# Substitutions in an antibody Fv modelled against L-threonine dehydrogenase

The target was the N-terminal portion of an L-threonine dehydrogenase from Bacilli.

Target sequence: MHKVMVTGCLGQIGSELVTQLRAQNGVDSVIATDIRRPDHNETVESGPFEVLDVTDYDRMLKIATDYQVDTLIHLAALLSAVAEERP

Starting Fv, numbered sequentially along each chain: VH: QVQLVQSGAEVKKPGSSVKVSCKASGGSSSNQYIGWVRQAPGQGLEWVGSVDPSDGTTNYARKFQGRVTITADKSSNIAYMELTSLRFEDTAVYYCARIHVIKIYTPGGEYLYRLPVWGQGTTVTVSS VL: QSALTQPPSASGSPGQSVTISCTGTYNDIGDYNYISWYQQHAGKVPKLMIFEDSRRPSGVPDRFSGSKSGNTASLTVSGLQAEDEADYYCSSFLVDQQKFVFGGGTKLTVL

This is the structural model for those sequences.
Amino acid sequence: MHKVMVTGCLGQIGSELVTQLRAQNGVDSVIATDIRRPDHNETVESGPFEVLDVTDYDRMLKIATDYQVDTLIHLAALLSAVAEERP
Amino acid sequence: QVQLVQSGAEVKKPGSSVKVSCKASGGSSSNQYIGWVRQAPGQGLEWVGSVDPSDGTTNYARKFQGRVTITADKSSNIAYMELTSLRFEDTAVYYCARIHVIKIYTPGGEYLYRLPVWGQGTTVTVSS
Amino acid sequence: QSALTQPPSASGSPGQSVTISCTGTYNDIGDYNYISWYQQHAGKVPKLMIFEDSRRPSGVPDRFSGSKSGNTASLTVSGLQAEDEADYYCSSFLVDQQKFVFGGGTKLTVL
Repeated sequence: MHKVMVTGCLGQIGSELVTQLRAQNGVDSVIATDIRRPDHNETVESGPFEVLDVTDYDRMLKIATDYQVDTLIHLAALLSAVAEERP
Repeated sequence: QVQLVQSGAEVKKPGSSVKVSCKASGGSSSNQYIGWVRQAPGQGLEWVGSVDPSDGTTNYARKFQGRVTITADKSSNIAYMELTSLRFEDTAVYYCARIHVIKIYTPGGEYLYRLPVWGQGTTVTVSS
Repeated sequence: QSALTQPPSASGSPGQSVTISCTGTYNDIGDYNYISWYQQHAGKVPKLMIFEDSRRPSGVPDRFSGSKSGNTASLTVSGLQAEDEADYYCSSFLVDQQKFVFGGGTKLTVL
């Protein structure tokens, strides 16, 4: 079973993706992350969620490893000109 | 933190055999080889061998050829290492290990993170 | 014995930097294989400090850095502290053979 992490999950693309993946594979199959935590939000409340500033690389890797993630969909990179370590 | 759980410590006599288990938790990975590494007291780390759970293909270090059998049960995600004709110098901590692969999709492309993950170790003591 | 060659010992004073080398053949290190570094205190299990040549796992201080050039990998420990006194092992994951090879270890002493 795949375990997926999505950064930027409160954006338009991210929220739709998280909803679809949780519906298809179960709520526990997706770890949703965003820099914000709104009070009442379906994406936040429907399954696992972590507050994450993606510039905090150590925390991003820790979340991915603690949840045994095999797939990271890094949508927060769309909003930042930060280059990844690898090409 | 530890994604691989190994069977408990063993005390064995010379000439006997030991079989250590390693259960992998969680999902699929593109690199599913289960490897075994040992460390004798006061010594360095030493490769023993590996198995590919998908087809049972093994690769054994020359030092252990003929004495080691490494198997995997992909339905249970358990790998086993059996070492026969035990000697005093086989006293060691035995670790299973694999590469945990994270596939990262970004707007700029995709790439992989390949994280080595080890079991907690199984102490095997060979004494008379 | 060891596929990878490390100096048997290294030392430095608190606050200094120490670099530990790890050398092998092109087939053992080279461009396509993944170097990792492990720290092992006496009587403890090895701890992963560096993977994929230069990446730090969560919880490893940034004063630990790794690099690879040609057939040599390096671990640099900057701002040396007493707790850094340990054995350090390099390892290469050989992609084509799906196996680990190891250096013989370096005992780091903090003076």

All structures and effects on binding described here were computed, and none was tested by experiment.

## 1. Heavy-chain G26D and Y111F

When heavy-chain G26D and Y111F were introduced into the starting Fv, the initial baseline, predicted binding weakened greatly. G26, in CDR-H1, had only grazed target Q68, and Y111, in CDR-H3, had made no lasting contact. The variant could not be placed reliably on the target, a result that these sparse contacts did not explain.

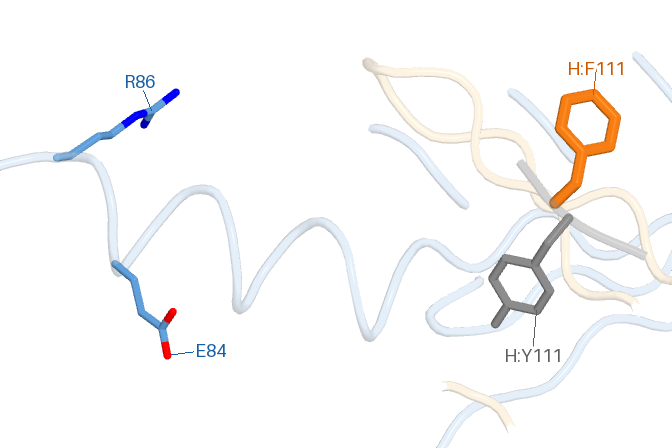
Heavy-chain Y111F, with the old side chain in gray, the new one in orange and target E84 and R86 in blue. In every panel, a dashed line is a polar contact in that particular model; some don't hold up in repeat predictions, and the text doesn't count them.

## 2. Heavy-chain I104Q and P107Y

On introducing heavy-chain I104Q and P107Y, we saw much looser modelled binding. Within CDR-H3, I104 had rested against target L72, and P107 against the target's helical A77 and L78. No dependable pose emerged for the variant. A polar amide and a bulky ring could each have disturbed this nonpolar packing, but their effects were not separable.

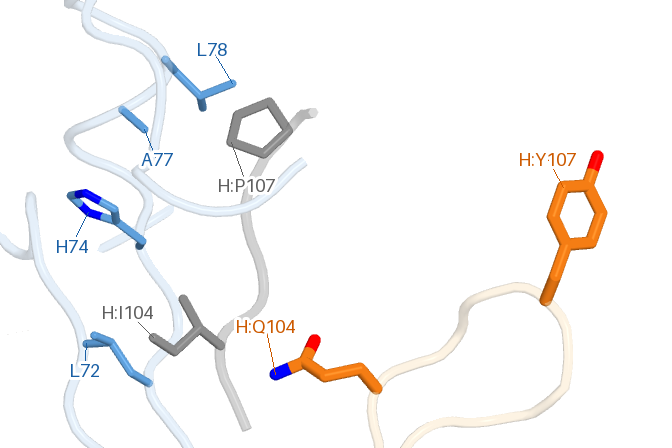
Heavy-chain I104Q and P107Y, overlaid on the earlier pose, with target L72, H74, A77 and L78.

## 3. Heavy-chain P107A and light-chain R55F

Were heavy-chain P107A and light-chain R55F made together, the prediction was that binding would be severely compromised. Alanine removed the proline ring that had met target A77 and L78, while phenylalanine replaced a CDR-L2 arginine that had merely brushed target Y57. Lost packing was a plausible cause, although the new complex was too uncertain to interpret and neither substitution was isolated.

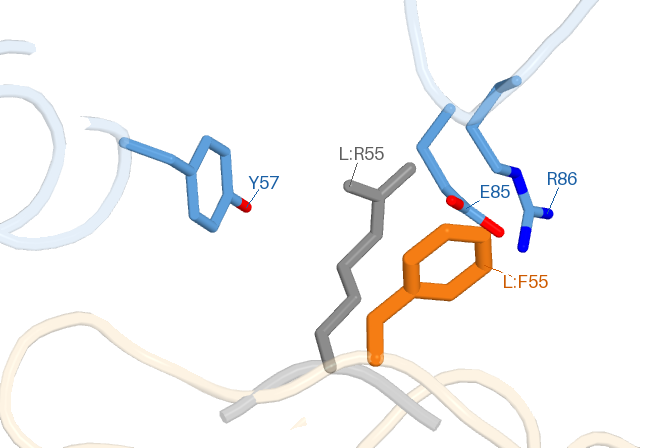
Light-chain R55F, overlaid on the earlier pose, with target Y57, E85 and R86.

## 4. Heavy-chain L112I

In the heavy-chain L112I variant, predicted recognition of the target was far poorer than in the baseline, which remained the starting Fv. L112 had formed no consistent contact and the variant had no well-defined pose, so contacts offered no explanation. Moving the side-chain branch nearer the backbone may have altered the preferred shape of CDR-H3.

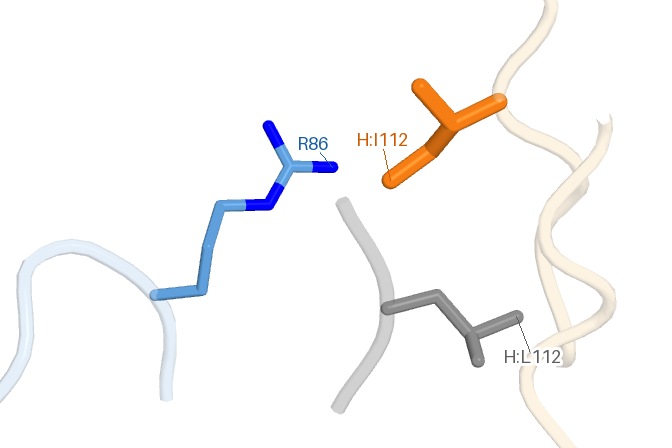
Heavy-chain L112I, overlaid on the earlier pose, with target R86.

## 5. Heavy-chain L112I and light-chain R55F

When heavy-chain L112I was introduced with light-chain R55F, predicted binding improved, and this design became the baseline. The Fv shifted on the target. Light-chain F55 lay against the target's helical L61 and K62, while heavy-chain I112 lightly touched target Y57 and L61. Light-chain E52 gained a hydrogen bond to target Y57 and packing with L61, and heavy-chain P107 reached target A81. In exchange, heavy-chain H100 lost its hydrogen bond to the target V69 backbone, and heavy-chain Y113 left target L61.

A phenyl ring suits a leucine and the aliphatic stem of a lysine, which may have stabilized the new pose. Since L112I alone had been harmful, R55F made the difference in this background. Both had appeared in rejected designs, showing how much an outcome could depend on the accompanying substitutions.

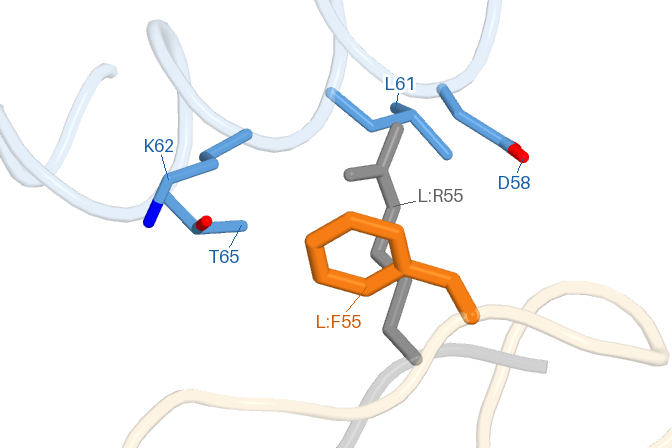
Light-chain R55F with target D58, L61, K62 and T65, the old binder overlaid on the new pose.

## 6. Heavy-chain I104T

With heavy-chain I104T, what we saw was far looser computed binding. Isoleucine had packed against target L72, whereas the threonine variant found no credible placement. Threonine keeps the branching but is smaller and polar. Consistent with the design containing I104Q, this suggested that the position needed a substantial hydrophobic side chain.

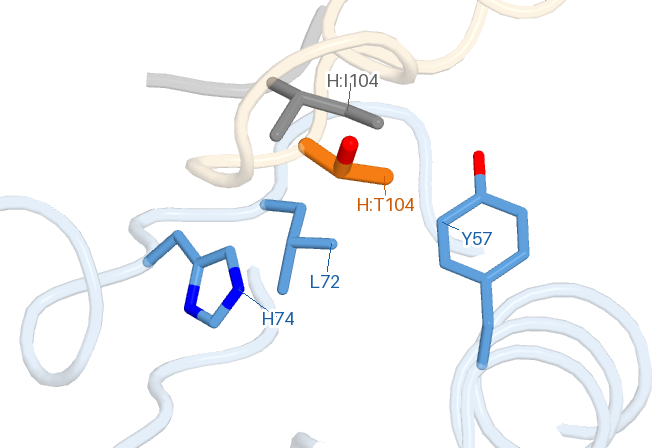
Heavy-chain I104T, overlaid on the earlier pose, with target Y57, L72 and H74.

## 7. Heavy-chain E110R

If heavy-chain E110R were made, the modelling indicated, binding would be greatly improved. This CDR-H3 glutamate had scarcely reached target Y57, whereas arginine formed a hydrogen bond with it. Longer reach probably helped, and the charge reversal may have contributed beyond that single bond. E110R was carried forward.

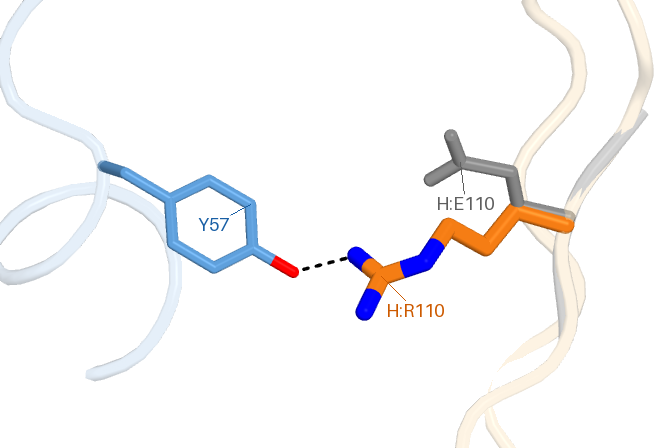
Heavy-chain E110R with target Y57.

## 8. Light-chain F51Y

In the light-chain F51Y variant, modelled recognition fell far below that of the baseline. The framework residue F51 had sat against target T65, and the tyrosine variant yielded no trustworthy pose. The added hydroxyl may have lacked room, or been buried without a hydrogen-bonding partner.

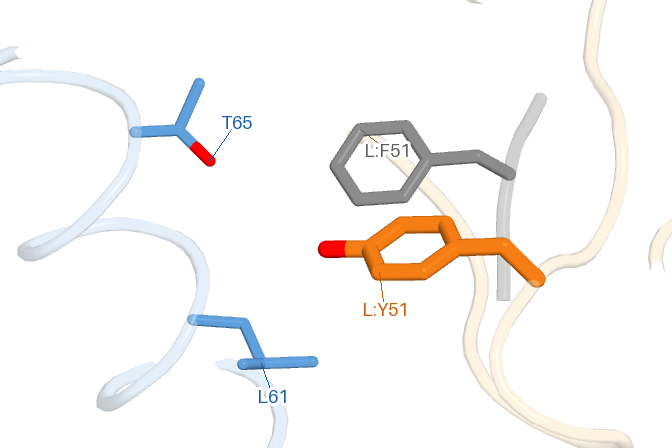
Light-chain F51Y with target L61 and T65.

## 9. Heavy-chain I102L

When heavy-chain I102L was introduced into CDR-H3, predicted binding stayed about the same. Isoleucine had made glancing contact with target A64, V69, D70 and L72, while leucine settled more closely against V69, D70 and T71. The closer packing brought no evident benefit, suggesting that either aliphatic shape served, and the baseline kept isoleucine.

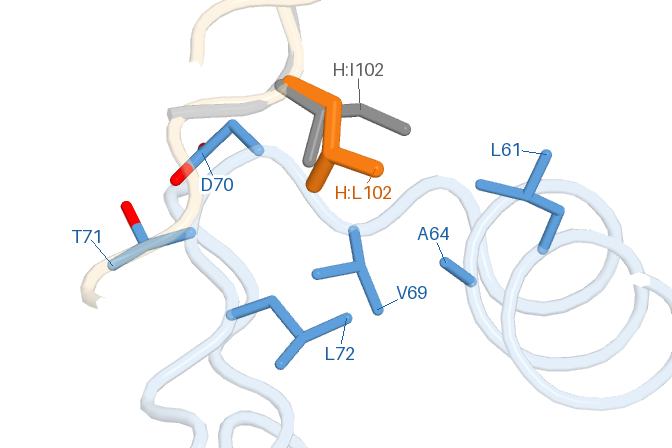
Heavy-chain I102L with target A64, V69, D70, T71 and L72.

## 10. Heavy-chain P107I

On introducing heavy-chain P107I, we saw looser predicted binding. Isoleucine preserved the contacts with target L78 and A81 but lost the one with A77. Hydrophobicity alone therefore seemed insufficient. Proline, which was retained, may have fitted the helix more compactly or restrained the loop, a reading compatible with the tyrosine and alanine designs.

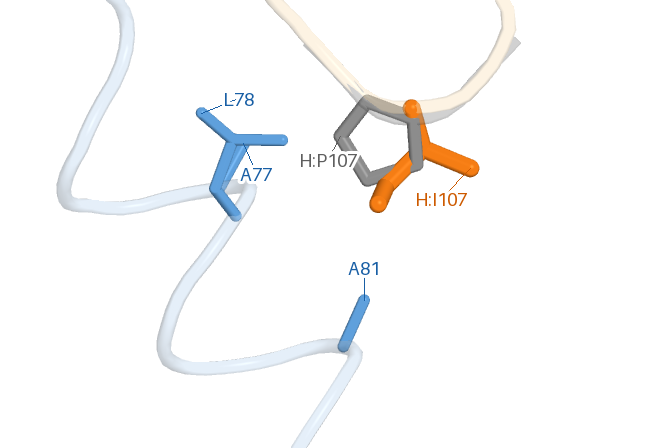
Heavy-chain P107I with target A77, L78 and A81.

## 11. Heavy-chain H100R and light-chain Y34S

With heavy-chain H100R and light-chain Y34S made together, binding was expected to improve, and both entered the baseline. In CDR-H3, H100 had by then no persistent contact, whereas R100 formed a salt bridge with target D70 and a hydrogen bond to the target Q68 backbone. Light-chain position 34, in CDR-L1, had no stable contact before or after. Elsewhere, light-chain E52 gained packing against target Y57, and heavy-chain R110 lost its hydrogen bond to that residue.

A long cationic side chain reaching an acidic loop was the likelier source of the gain, but no design separated the two substitutions.

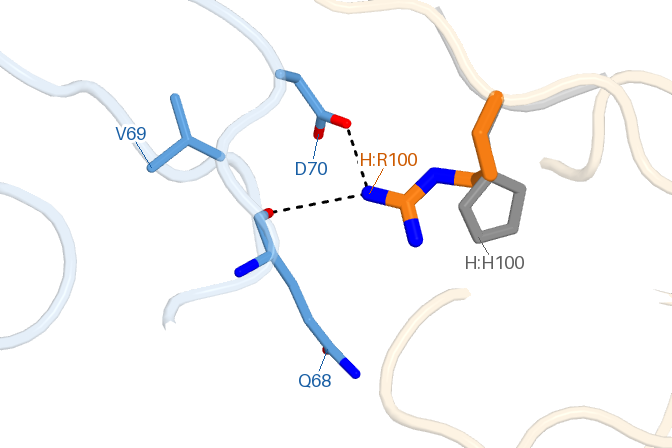
Heavy-chain H100R with target Q68, V69 and D70.

## 12. Heavy-chain I102G and light-chain E52D

In the variant carrying heavy-chain I102G and light-chain E52D, computed recognition was much poorer than in the baseline. I102 had skimmed target A64, T65, V69, D70 and L72, and E52 had hydrogen-bonded to target Y57 while lying against Y57 and L61. The new pose was unresolved. Glycine could have left a gap or loosened the loop, and aspartate could have been too short to reach its partners.

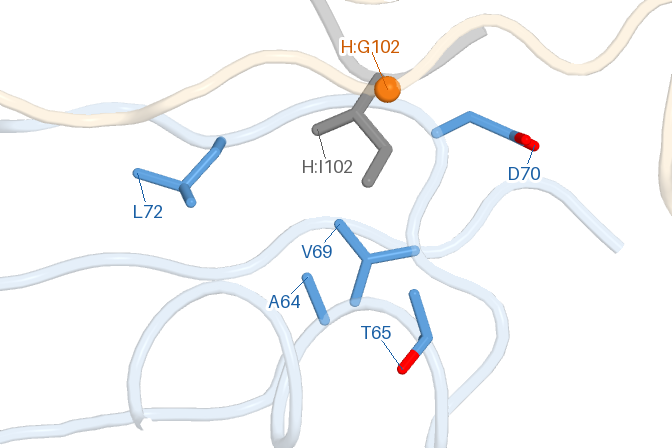
Heavy-chain I102G, overlaid on the earlier pose, with target A64, T65, V69, D70 and L72.

## 13. Heavy-chain Y105H and light-chain E52S

When heavy-chain Y105H and light-chain E52S were introduced, predicted binding weakened sharply. In CDR-H3, H105 kept the backbone hydrogen bonds to target L72 and H74 but lost tyrosine's packing against T71 and I73. Likewise, S52 still hydrogen-bonded to target Y57 but no longer packed against Y57 or L61. The salt bridge from heavy-chain R100 to target D70 also disappeared, as did the contact of heavy-chain P107 with target A77. Hydrogen bonds apparently could not replace side-chain packing, although each substitution's share remained unknown.

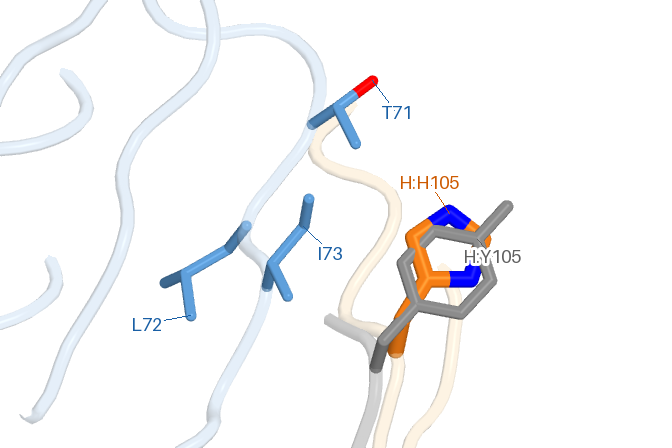
Heavy-chain Y105H with target T71, L72 and I73.

## 14. Light-chain F55R

On restoring the original residue through light-chain F55R, we saw much looser modelled binding. Phenylalanine had covered target D58, L61 and K62. Arginine lay along Y57, D58 and L61 and formed a salt bridge with D58, while heavy-chain I112 gained packing against target L61. However, heavy-chain R100 lost its salt bridge to target D70, and light-chain E52 lost its packing against target Y57. This single substitution supported the value of F55 and suggested that a new ion pair could be outweighed by losses elsewhere.

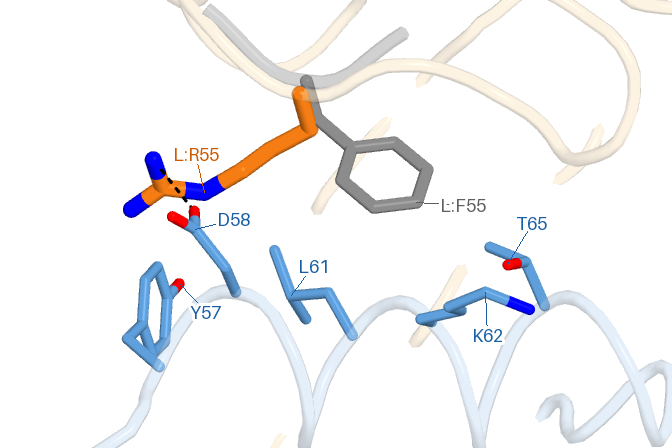
Light-chain F55R with target Y57, D58, L61 and K62.

## 15. Heavy-chain I102A and light-chain F55L

Were heavy-chain I102A and light-chain F55L made, the prediction was that binding would be badly compromised. Both reduced hydrophobic bulk, the first beside target V69 and L72 and the second over target D58, L61 and K62. Incomplete filling of either site was a possible cause, but no reliable complex was obtained to examine.

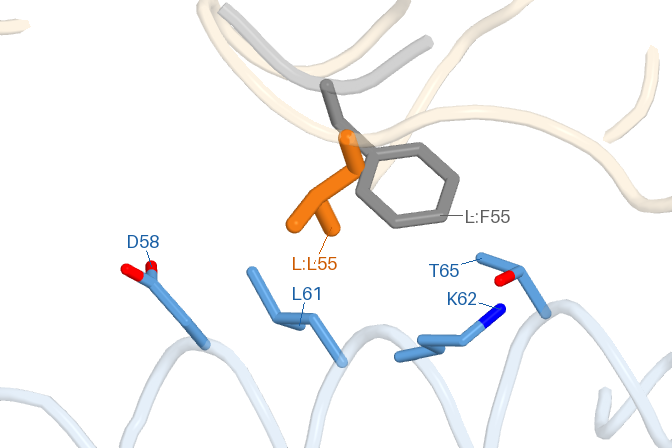
Light-chain F55L with target D58, L61, K62 and T65.

## What the predictions favored

The best design was design 11, which carried heavy-chain H100R, E110R and L112I with light-chain Y34S and R55F. Its interface was modelled with confidence, and its predicted binding far exceeded that of the starting Fv.

Final sequence: VH: QVQLVQSGAEVKKPGSSVKVSCKASGGSSSNQYIGWVRQAPGQGLEWVGSVDPSDGTTNYARKFQGRVTITADKSSNIAYMELTSLRFEDTAVYYCARIRVIKIYTPGGRYIYRLPVWGQGTTVTVSS VL: QSALTQPPSASGSPGQSVTISCTGTYNDIGDYNSISWYQQHAGKVPKLMIFEDSFRPSGVPDRFSGSKSGNTASLTVSGLQAEDEADYYCSSFLVDQQKFVFGGGTKLTVL

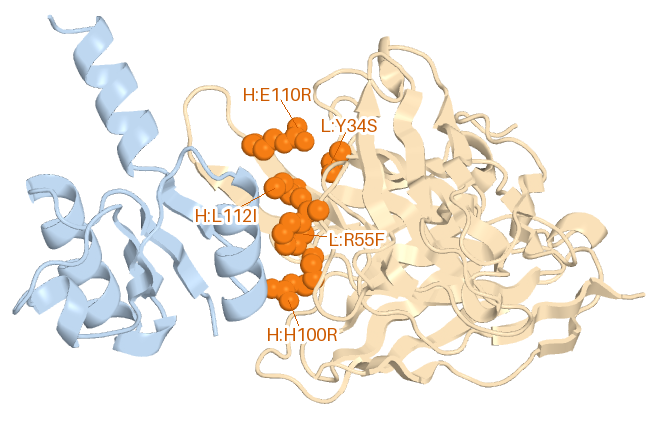
The final complex, with the target in pale blue, the binder in pale orange and side chains differing from the start as orange spheres.

The predictions favored a CDR-H3 that paired with the target strand, the backbones of heavy-chain K103 and Y105 bonding to those of target D70, L72 and H74. Around this pairing, the preferred heavy-chain residues were hydrophobic I104 against target L72, aromatic Y105 over T71 and I73, and compact P107 against A77, L78 and A81. Heavy-chain position 102 accepted isoleucine or leucine. Arginine was favored at heavy-chain 110, although its hydrogen bond did not persist, and probably at heavy-chain 100, opposite target D70.

On the target helix from Y57 to T65, the predictions favored phenylalanine at light-chain 51 and 55, with glutamate at light-chain 52 supplying both a hydrogen bond and packing. The clearest things to avoid were a small polar residue at heavy-chain 104, replacement of heavy-chain P107, heavy-chain L112I on its own, a hydroxyl on light-chain F51 and a return to arginine at light-chain 55. Smaller side chains at heavy-chain 102 and 105 or light-chain 52 and 55 also appeared unfavorable, though only on the evidence of paired substitutions.